A surface that mixes aromatic rings with positive charges asks two things of a binder. The rings need nonpolar side chains to cover them, while the neighboring lysines and arginines need polar partners or continued access to water. This site on a DUF3788 domain-containing protein posed that problem across a set of strands and loops.

The target sequence: MSYERLLNKEQKPGEEQIVKTIGENAPLWLDMRTFIEAHYDFVPEVVFFTKKYGWTIRYRKSGKTLVYLFPEAGAFSILLVLGRKEAEKAEEIKSQLNSKVRSVFENTEQLHDGRWLWIRVLSKSDVESVKLLLQSKRKSIKV

The starting design, an 80-residue minibinder: MKLIKIDLFDEKLFNSIALYDDNEVDEFSGKDYDSPEDIEKNIKEAVEYKRKLAIKKGYLLSDEVLRKLAKDFIKRLLNH

This is the structural model for those sequences.
Amino acid sequence: MSYERLLNKEQKPGEEQIVKTIGENAPLWLDMRTFIEAHYDFVPEVVFFTKKYGWTIRYRKSGKTLVYLFPEAGAFSILLVLGRKEAEKAEEIKSQLNSKVRSVFENTEQLHDGRWLWIRVLSKSDVESVKLLLQSKRKSIKV
Amino acid sequence: MKLIKIDLFDEKLFNSIALYDDNEVDEFSGKDYDSPEDIEKNIKEAVEYKRKLAIKKGYLLSDEVLRKLAKDFIKRLLNH
Repeated sequence: MSYERLLNKEQKPGEEQIVKTIGENAPLWLDMRTFIEAHYDFVPEVVFFTKKYGWTIRYRKSGKTLVYLFPEAGAFSILLVLGRKEAEKAEEIKSQLNSKVRSVFENTEQLHDGRWLWIRVLSKSDVESVKLLLQSKRKSIKV
Repeated sequence: MKLIKIDLFDEKLFNSIALYDDNEVDEFSGKDYDSPEDIEKNIKEAVEYKRKLAIKKGYLLSDEVLRKLAKDFIKRLLNH
């Protein structure tokens, strides 16, 4: 599986193209999108990140970004950037993360520009771990 | 406000500098970084952004430290 990103800056993807690209793992993508939109009031926007990373769905509100989702052939990846205080909160729940996501969290250096967590989502367990990390960064808004 | 002057590359001190801002990734995302001119422009812009952020957080950083921070940040935007 090559996990090829959507790299054509001239072709902004629609949701149908994204779901088709992700393929059999599209339910994981939809699970993640549904969770974010049910628990947060950040607004999704399809933006082109860089030539290396391609198109992303960015959840943003009032100049603050919650998370980036990158569609891929067969999967999707997330970028979650944790400031130092946010990483301290994630430390409190790291034992609840699956081994893959916990390893990314523990092995990514906390630098001046944040701790940049790149996680490819390939399982329901990955989805659940990312949900926990999201809640460490921002408390859920319940209606 | 009393500024703390940092003009040494002590690894622990350098890594303790917390200049994260939620907007920083977005401000420099979406640019084409393949051109050397765009990279150089983005480094200069990042230096000034980080200088202002450092002062806001109580740090007076040398141009050398700011350039390293800006280059590392831009490099992370280009790599995955």

Every structure and binding effect described here was predicted by computation, and none was measured in a laboratory.

The starting binder met the target mainly through its second and fourth helices and nearby loops. Each trial applied one or more swaps to the current lead, meaning the best design up to that point, and was compared with it.

## Trial 1: F73L

F73L, in the binder's fourth helix, was predicted to weaken binding sharply. The phenylalanine had rested against target D113 and W116, and with leucine there the complex could not be modelled reliably. A smaller, branched side chain probably could not replace the ring's broad contact with tryptophan. F73 stayed.

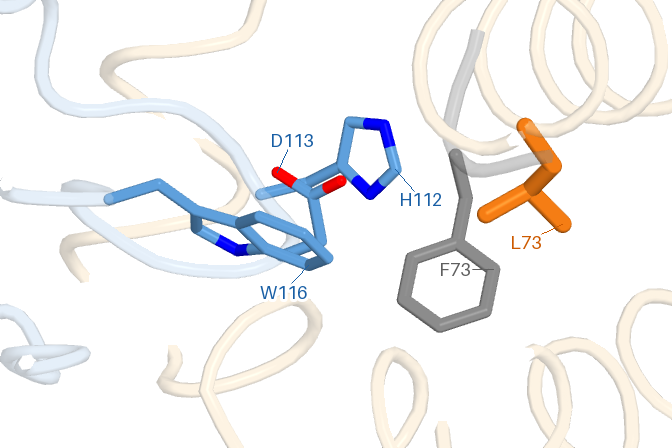
F73L is laid onto the earlier pose, with the old side chain gray, the new one orange, and target H112, D113 and W116 blue. Dashes in these pictures mark polar contacts in a single prediction; the description keeps to bonds found in a majority of the models.

## Trial 2: K31G+Y33M+N79R

The loop swaps K31G+Y33M+N79R produced a large predicted loss and were discarded. Binder K31 had no consistent target partner, while Y33 and N79 only grazed target T50 and Y53, respectively. The variant had no dependable docking arrangement, and those sparse contacts neither explained the loss nor singled out a swap.

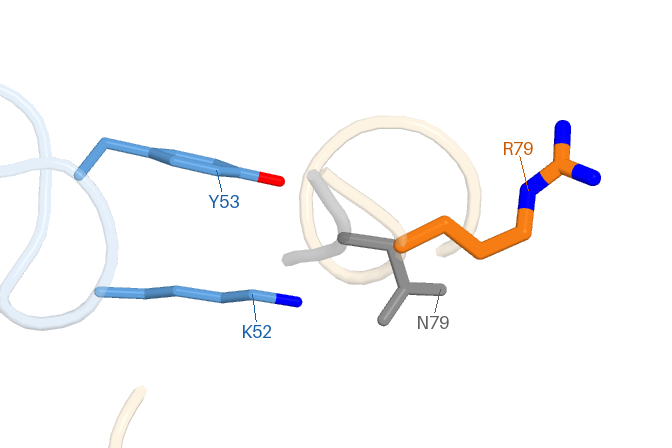
N79R is shown beside target K52 and Y53.

## Trial 3: K31Q

For K31Q alone, the predicted effect was strongly negative. Again the binder could not be placed with confidence, although this loop lysine had made no lasting contact with the target. It may have supported the binder's own shape or charge balance, which would also fit the previous trial. K31 was retained.

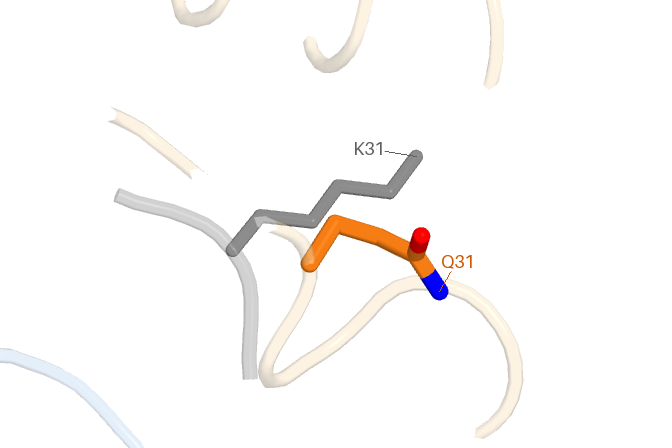
K31Q is laid onto the earlier pose, with no target residue near enough to draw.

## Trial 4: H80F

H80F, at the binder's C-terminus, was predicted to strengthen binding and entered the current lead. Histidine had lain against target Y53 and W118, with a backbone hydrogen bond to Y53. Phenylalanine might suit such aromatic neighbors, but it found no consistent partner in this model.

Elsewhere, binder N15 gained a hydrogen bond to the backbone of target Q110, while binder Y20 lost its bonds to target H112 and K137. These contacts offered no clear reason for the gain.

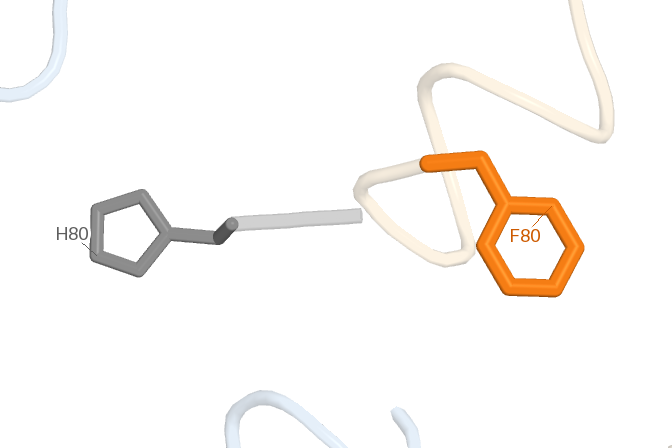
H80F is shown with the old binder laid onto the new pose and no target residue within drawing distance.

## Trial 5: E11Q

E11Q, in the first helix, left predicted binding essentially unchanged and was not adopted. The glutamate had sat near the like charge of target E109, whereas neutral glutamine brushed target L111 and H112. Any relief from repulsion may have been small or offset, since binder D32 also lost its salt bridge to target K9.

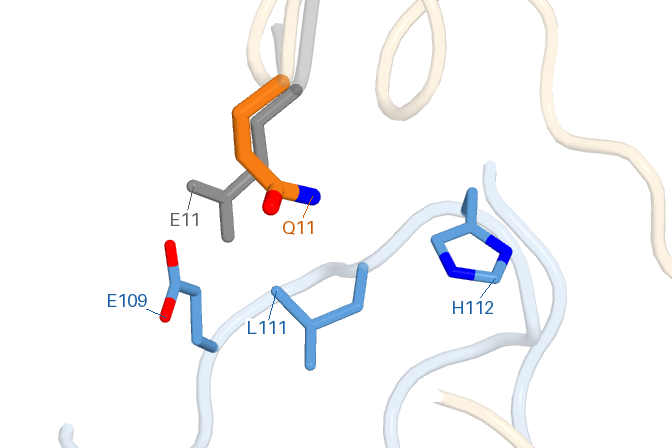
E11Q appears with target E109, L111 and H112.

## Trial 6: D34E

D34E brought a predicted loss, so aspartate remained in this binder loop. Both acids formed a salt bridge with target K51, although the variant lost the hydrogen bond from binder N15 to target Q110. Glutamate's extra length and flexibility may have made the same charge pairing less favorable.

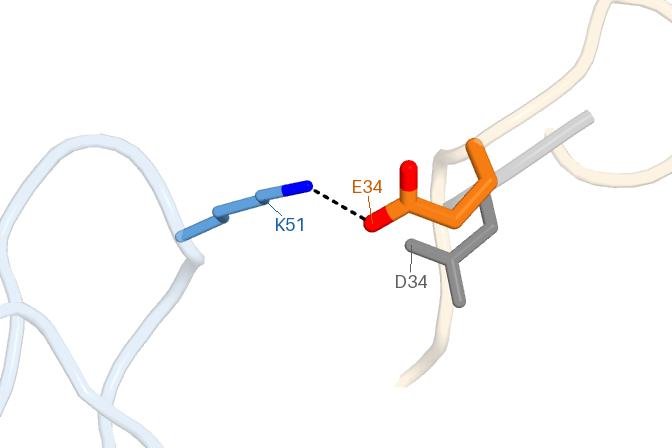
D34E is drawn next to target K51.

## Trial 7: V25P

V25P, in the second helix, was predicted to weaken binding greatly. Valine had nestled among target F49, Y68 and W116, but proline met target G63 instead, and binder D22 lost its packing against target K64 and T65. Proline lacks the backbone hydrogen that helices use for bonding, so it may have distorted this segment as well as uncovering the aromatic patch. Valine was kept.

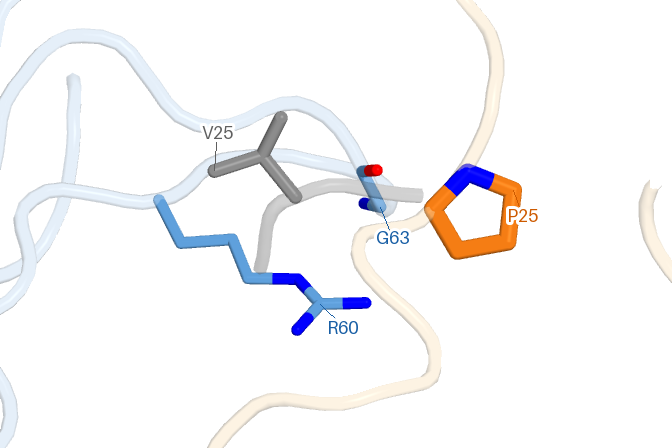
V25P is shown near target R60 and G63, with the old binder laid onto the new pose.

## Trial 8: A18D

The predicted effect of A18D was positive, and this loop swap joined H80F in the current lead. Alanine had only skimmed target H112, while aspartate settled against target R84. An acid plausibly suited that positive neighbor, though no salt bridge appeared. New contacts nearby may also have helped: binder F14 met target H112, and binder Y20 touched target L82 and hydrogen-bonded to the backbone of target V81.

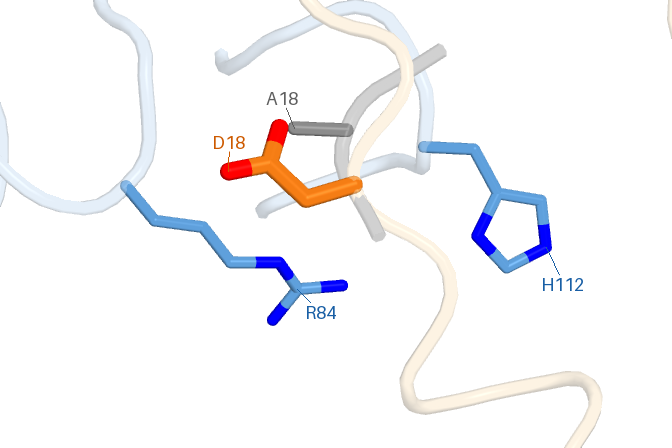
A18D is pictured with target R84 and H112.

## Trial 9: D18E+D26Q+K50N

D18E+D26Q+K50N gave a large predicted loss and was dropped. Binder E18 still lay against target R84 and added a hydrogen bond to its backbone. In the second helix, Q26 touched target R58 and R60 but lacked aspartate's salt bridges to them and its side-chain hydrogen bond to target Y68. In the third helix, K50N removed a salt bridge to target D113. Lost charge pairing was a likely cause, though no single swap could be blamed.

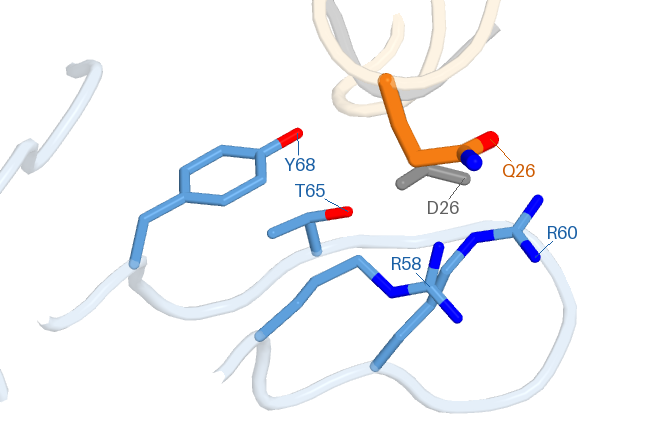
D26Q is shown among target R58, R60, T65 and Y68.

## Trial 10: L69M

L69M, in the fourth helix, had a roughly neutral predicted effect. Methionine leaned on target H112 as leucine had, suggesting that either nonpolar chain could serve. Binder D18 lost its packing against target R84 without an evident penalty. The current lead kept leucine.

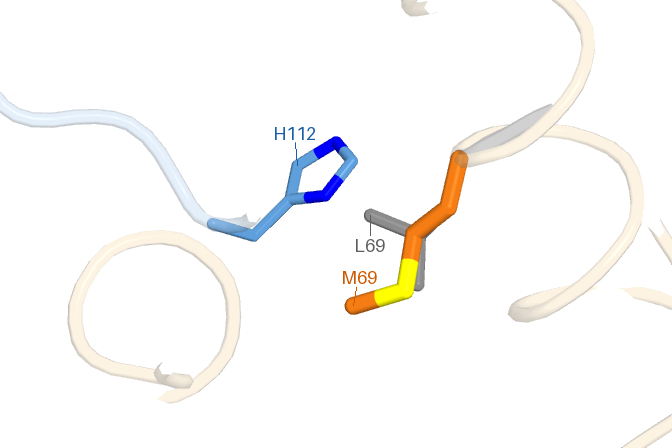
L69M appears beside target H112.

## Trial 11: D26M

With D26M, binding was predicted to weaken substantially. Methionine made contact with target V47, R58 and Y68, but gave up the salt bridges to target R58 and R60 and the hydrogen bonding to Y68. Together with the earlier glutamine variant, this suggested that the arginines needed a negative partner and that filling the space was insufficient. D26 stayed.

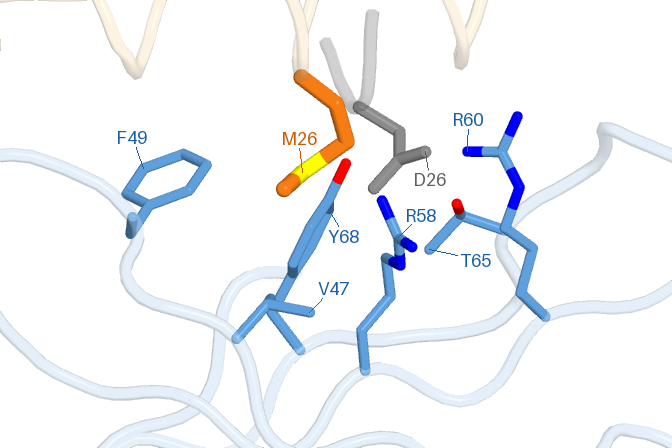
D26M is drawn with target V47, F49, R58, R60, T65 and Y68.

## Trial 12: L69F

L69F made no appreciable difference to predicted binding and was not carried forward. The ring preserved leucine's contact with target H112, which gained contacts with binder L19 and K50 while losing binder F14. Position 69 thus seemed tolerant of nonpolar side chains of quite different shapes.

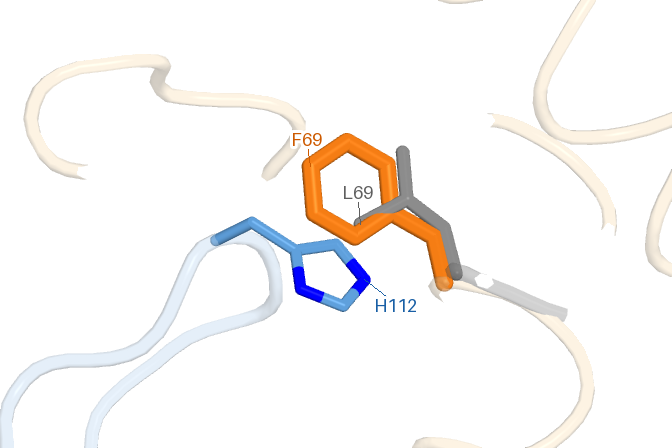
L69F is shown next to target H112.

## Trial 13: F80H

F80H restored the original terminal residue, and the predicted effect was negative. In the current lead's model, F80 now lay against target Y53, W116 and W118. Histidine kept Y53 and W118, even adding a hydrogen bond to the latter, but lost W116. This agreed with trial 4 and suggested that nonpolar coverage mattered more here than an extra polar bond. F80 remained.

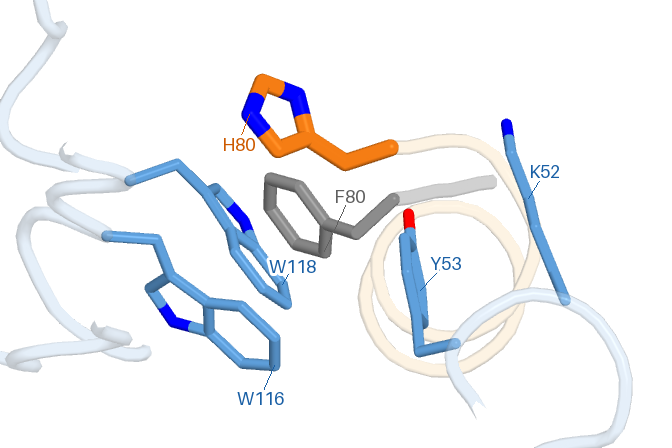
F80H is pictured among target K52, Y53, W116 and W118.

## Trial 14: F73Y

F73Y was predicted to weaken binding and was set aside. Tyrosine preserved the contact with target W116 and also reached target D113, but binder Y20 lost D113 and binder F80 lost target W118. The added hydroxyl may have disturbed the surrounding fit. Given the leucine result, position 73 appeared sensitive to both shape and polarity.

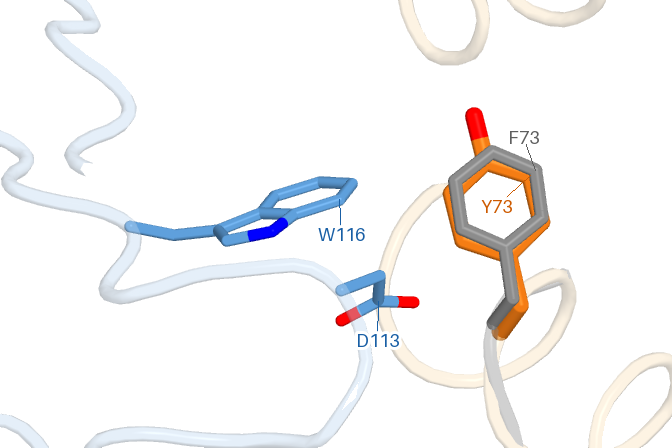
F73Y appears with target D113 and W116.

## Trial 15: L19G

A predicted loss followed the loop swap L19G, so leucine was retained. Both residues made the same backbone-to-backbone hydrogen bond with target H112, but neighboring binder Y20 lost its hold on target V81 and L82. Glycine probably loosened the loop, illustrating how a side chain can matter even where the backbone does the bonding.

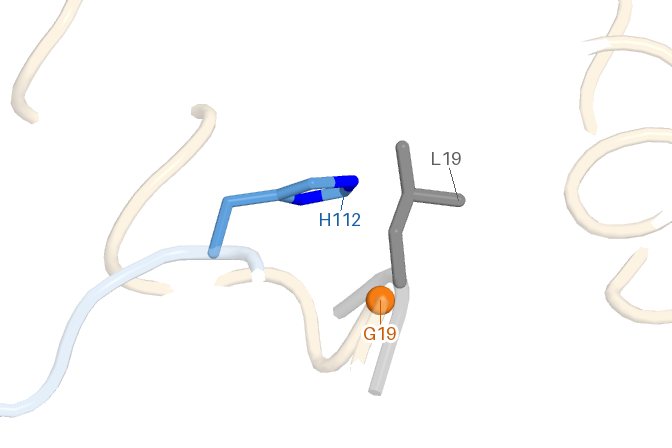
L19G is drawn beside target H112.

## Trial 16: F9Y+F14L+E24M

F9Y+F14L+E24M yielded a predicted gain, and all three swaps entered the current lead. Loop position 9 had no regular target partner before or after. In the first helix, L14 only grazed target H112, where phenylalanine had packed. In the second, M24 gave up glutamate's faint contact with target D113.

Meanwhile, binder N15 gained contacts with target L111 and the H112 backbone, and binder D18 reached target G83, though binder Y20 lost some interactions. Resettling around target H112, or removing an acid near target D113, could have helped, but no swap was tested alone.

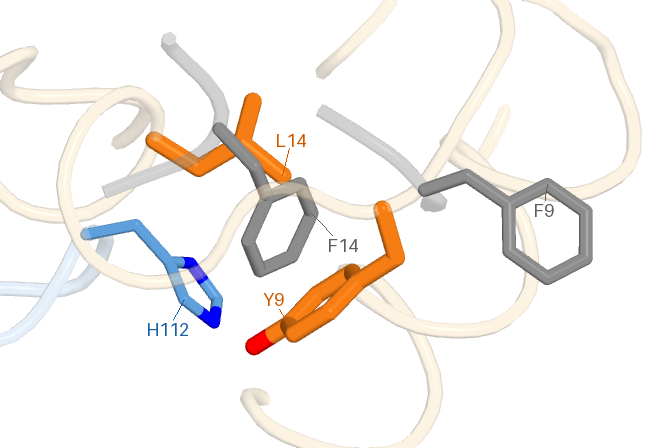
F14L and F9Y are shown with target H112.

## Trial 17: N79T

For N79T, in the binder's tail, the predicted effect was negative. Asparagine had hydrogen-bonded to target K52, whereas threonine bonded through its backbone to target Y53, and binder Y20 also switched hydrogen-bond partners. The shorter, branched side chain may have been unable to reach the lysine. N79 was kept.

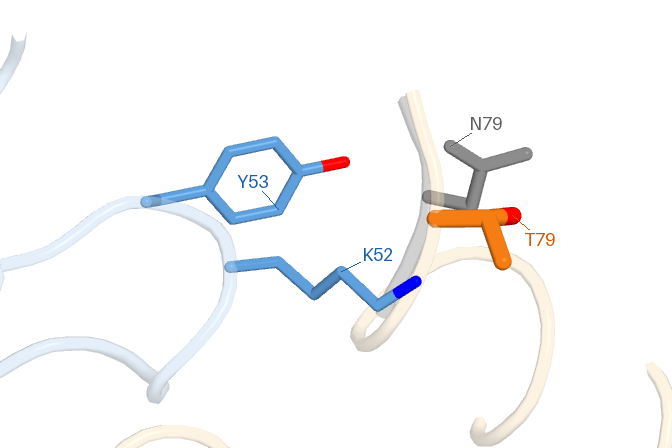
N79T is pictured near target K52 and Y53.

## The final design and what the target favors

The best design came from trial 16 and carried F9Y+F14L+A18D+E24M+H80F. It was predicted to bind far more strongly than the starting design, with a confidently modelled interface.

Its sequence: MKLIKIDLYDEKLLNSIDLYDDNMVDEFSGKDYDSPEDIEKNIKEAVEYKRKLAIKKGYLLSDEVLRKLAKDFIKRLLNF

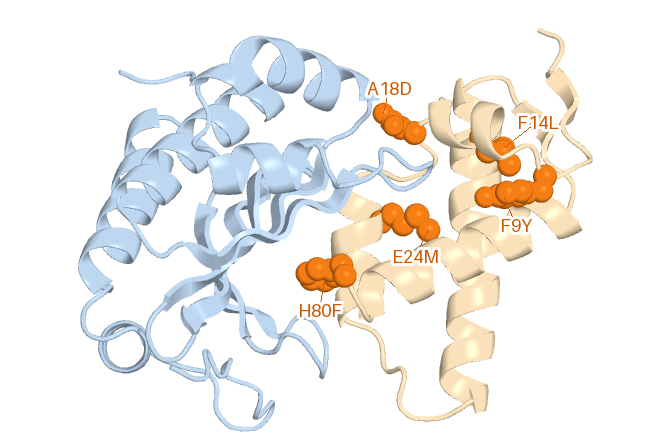
The final complex shows the target in pale blue and the binder in pale orange, with side chains that differ from the start as orange spheres.

The predictions favored a nonpolar core, with binder V25, F73, L77 and F80 gathered around target W116 and the surrounding aromatics. Valine beat proline at 25, and phenylalanine beat the alternatives tried at 73 and 80. Binder position 69 was more forgiving, accepting leucine, methionine or phenylalanine against target H112.

Around that core, the models preferred short acids facing positive residues: binder D26 at target R58 and R60, binder D34 at target K51, and binder D18 at target R84. Binder D22 and D32 also formed salt bridges, although they, like Y20 and L77, were never swapped. Asparagine at binder position 79 supplied a polar partner for target K52.

The predictions argued against neutralizing binder D26, lengthening D34, shrinking or hydroxylating F73, and placing proline at 25 or glycine at 19. They also favored keeping binder K31, whose lack of a lasting target contact did not make it safe to change.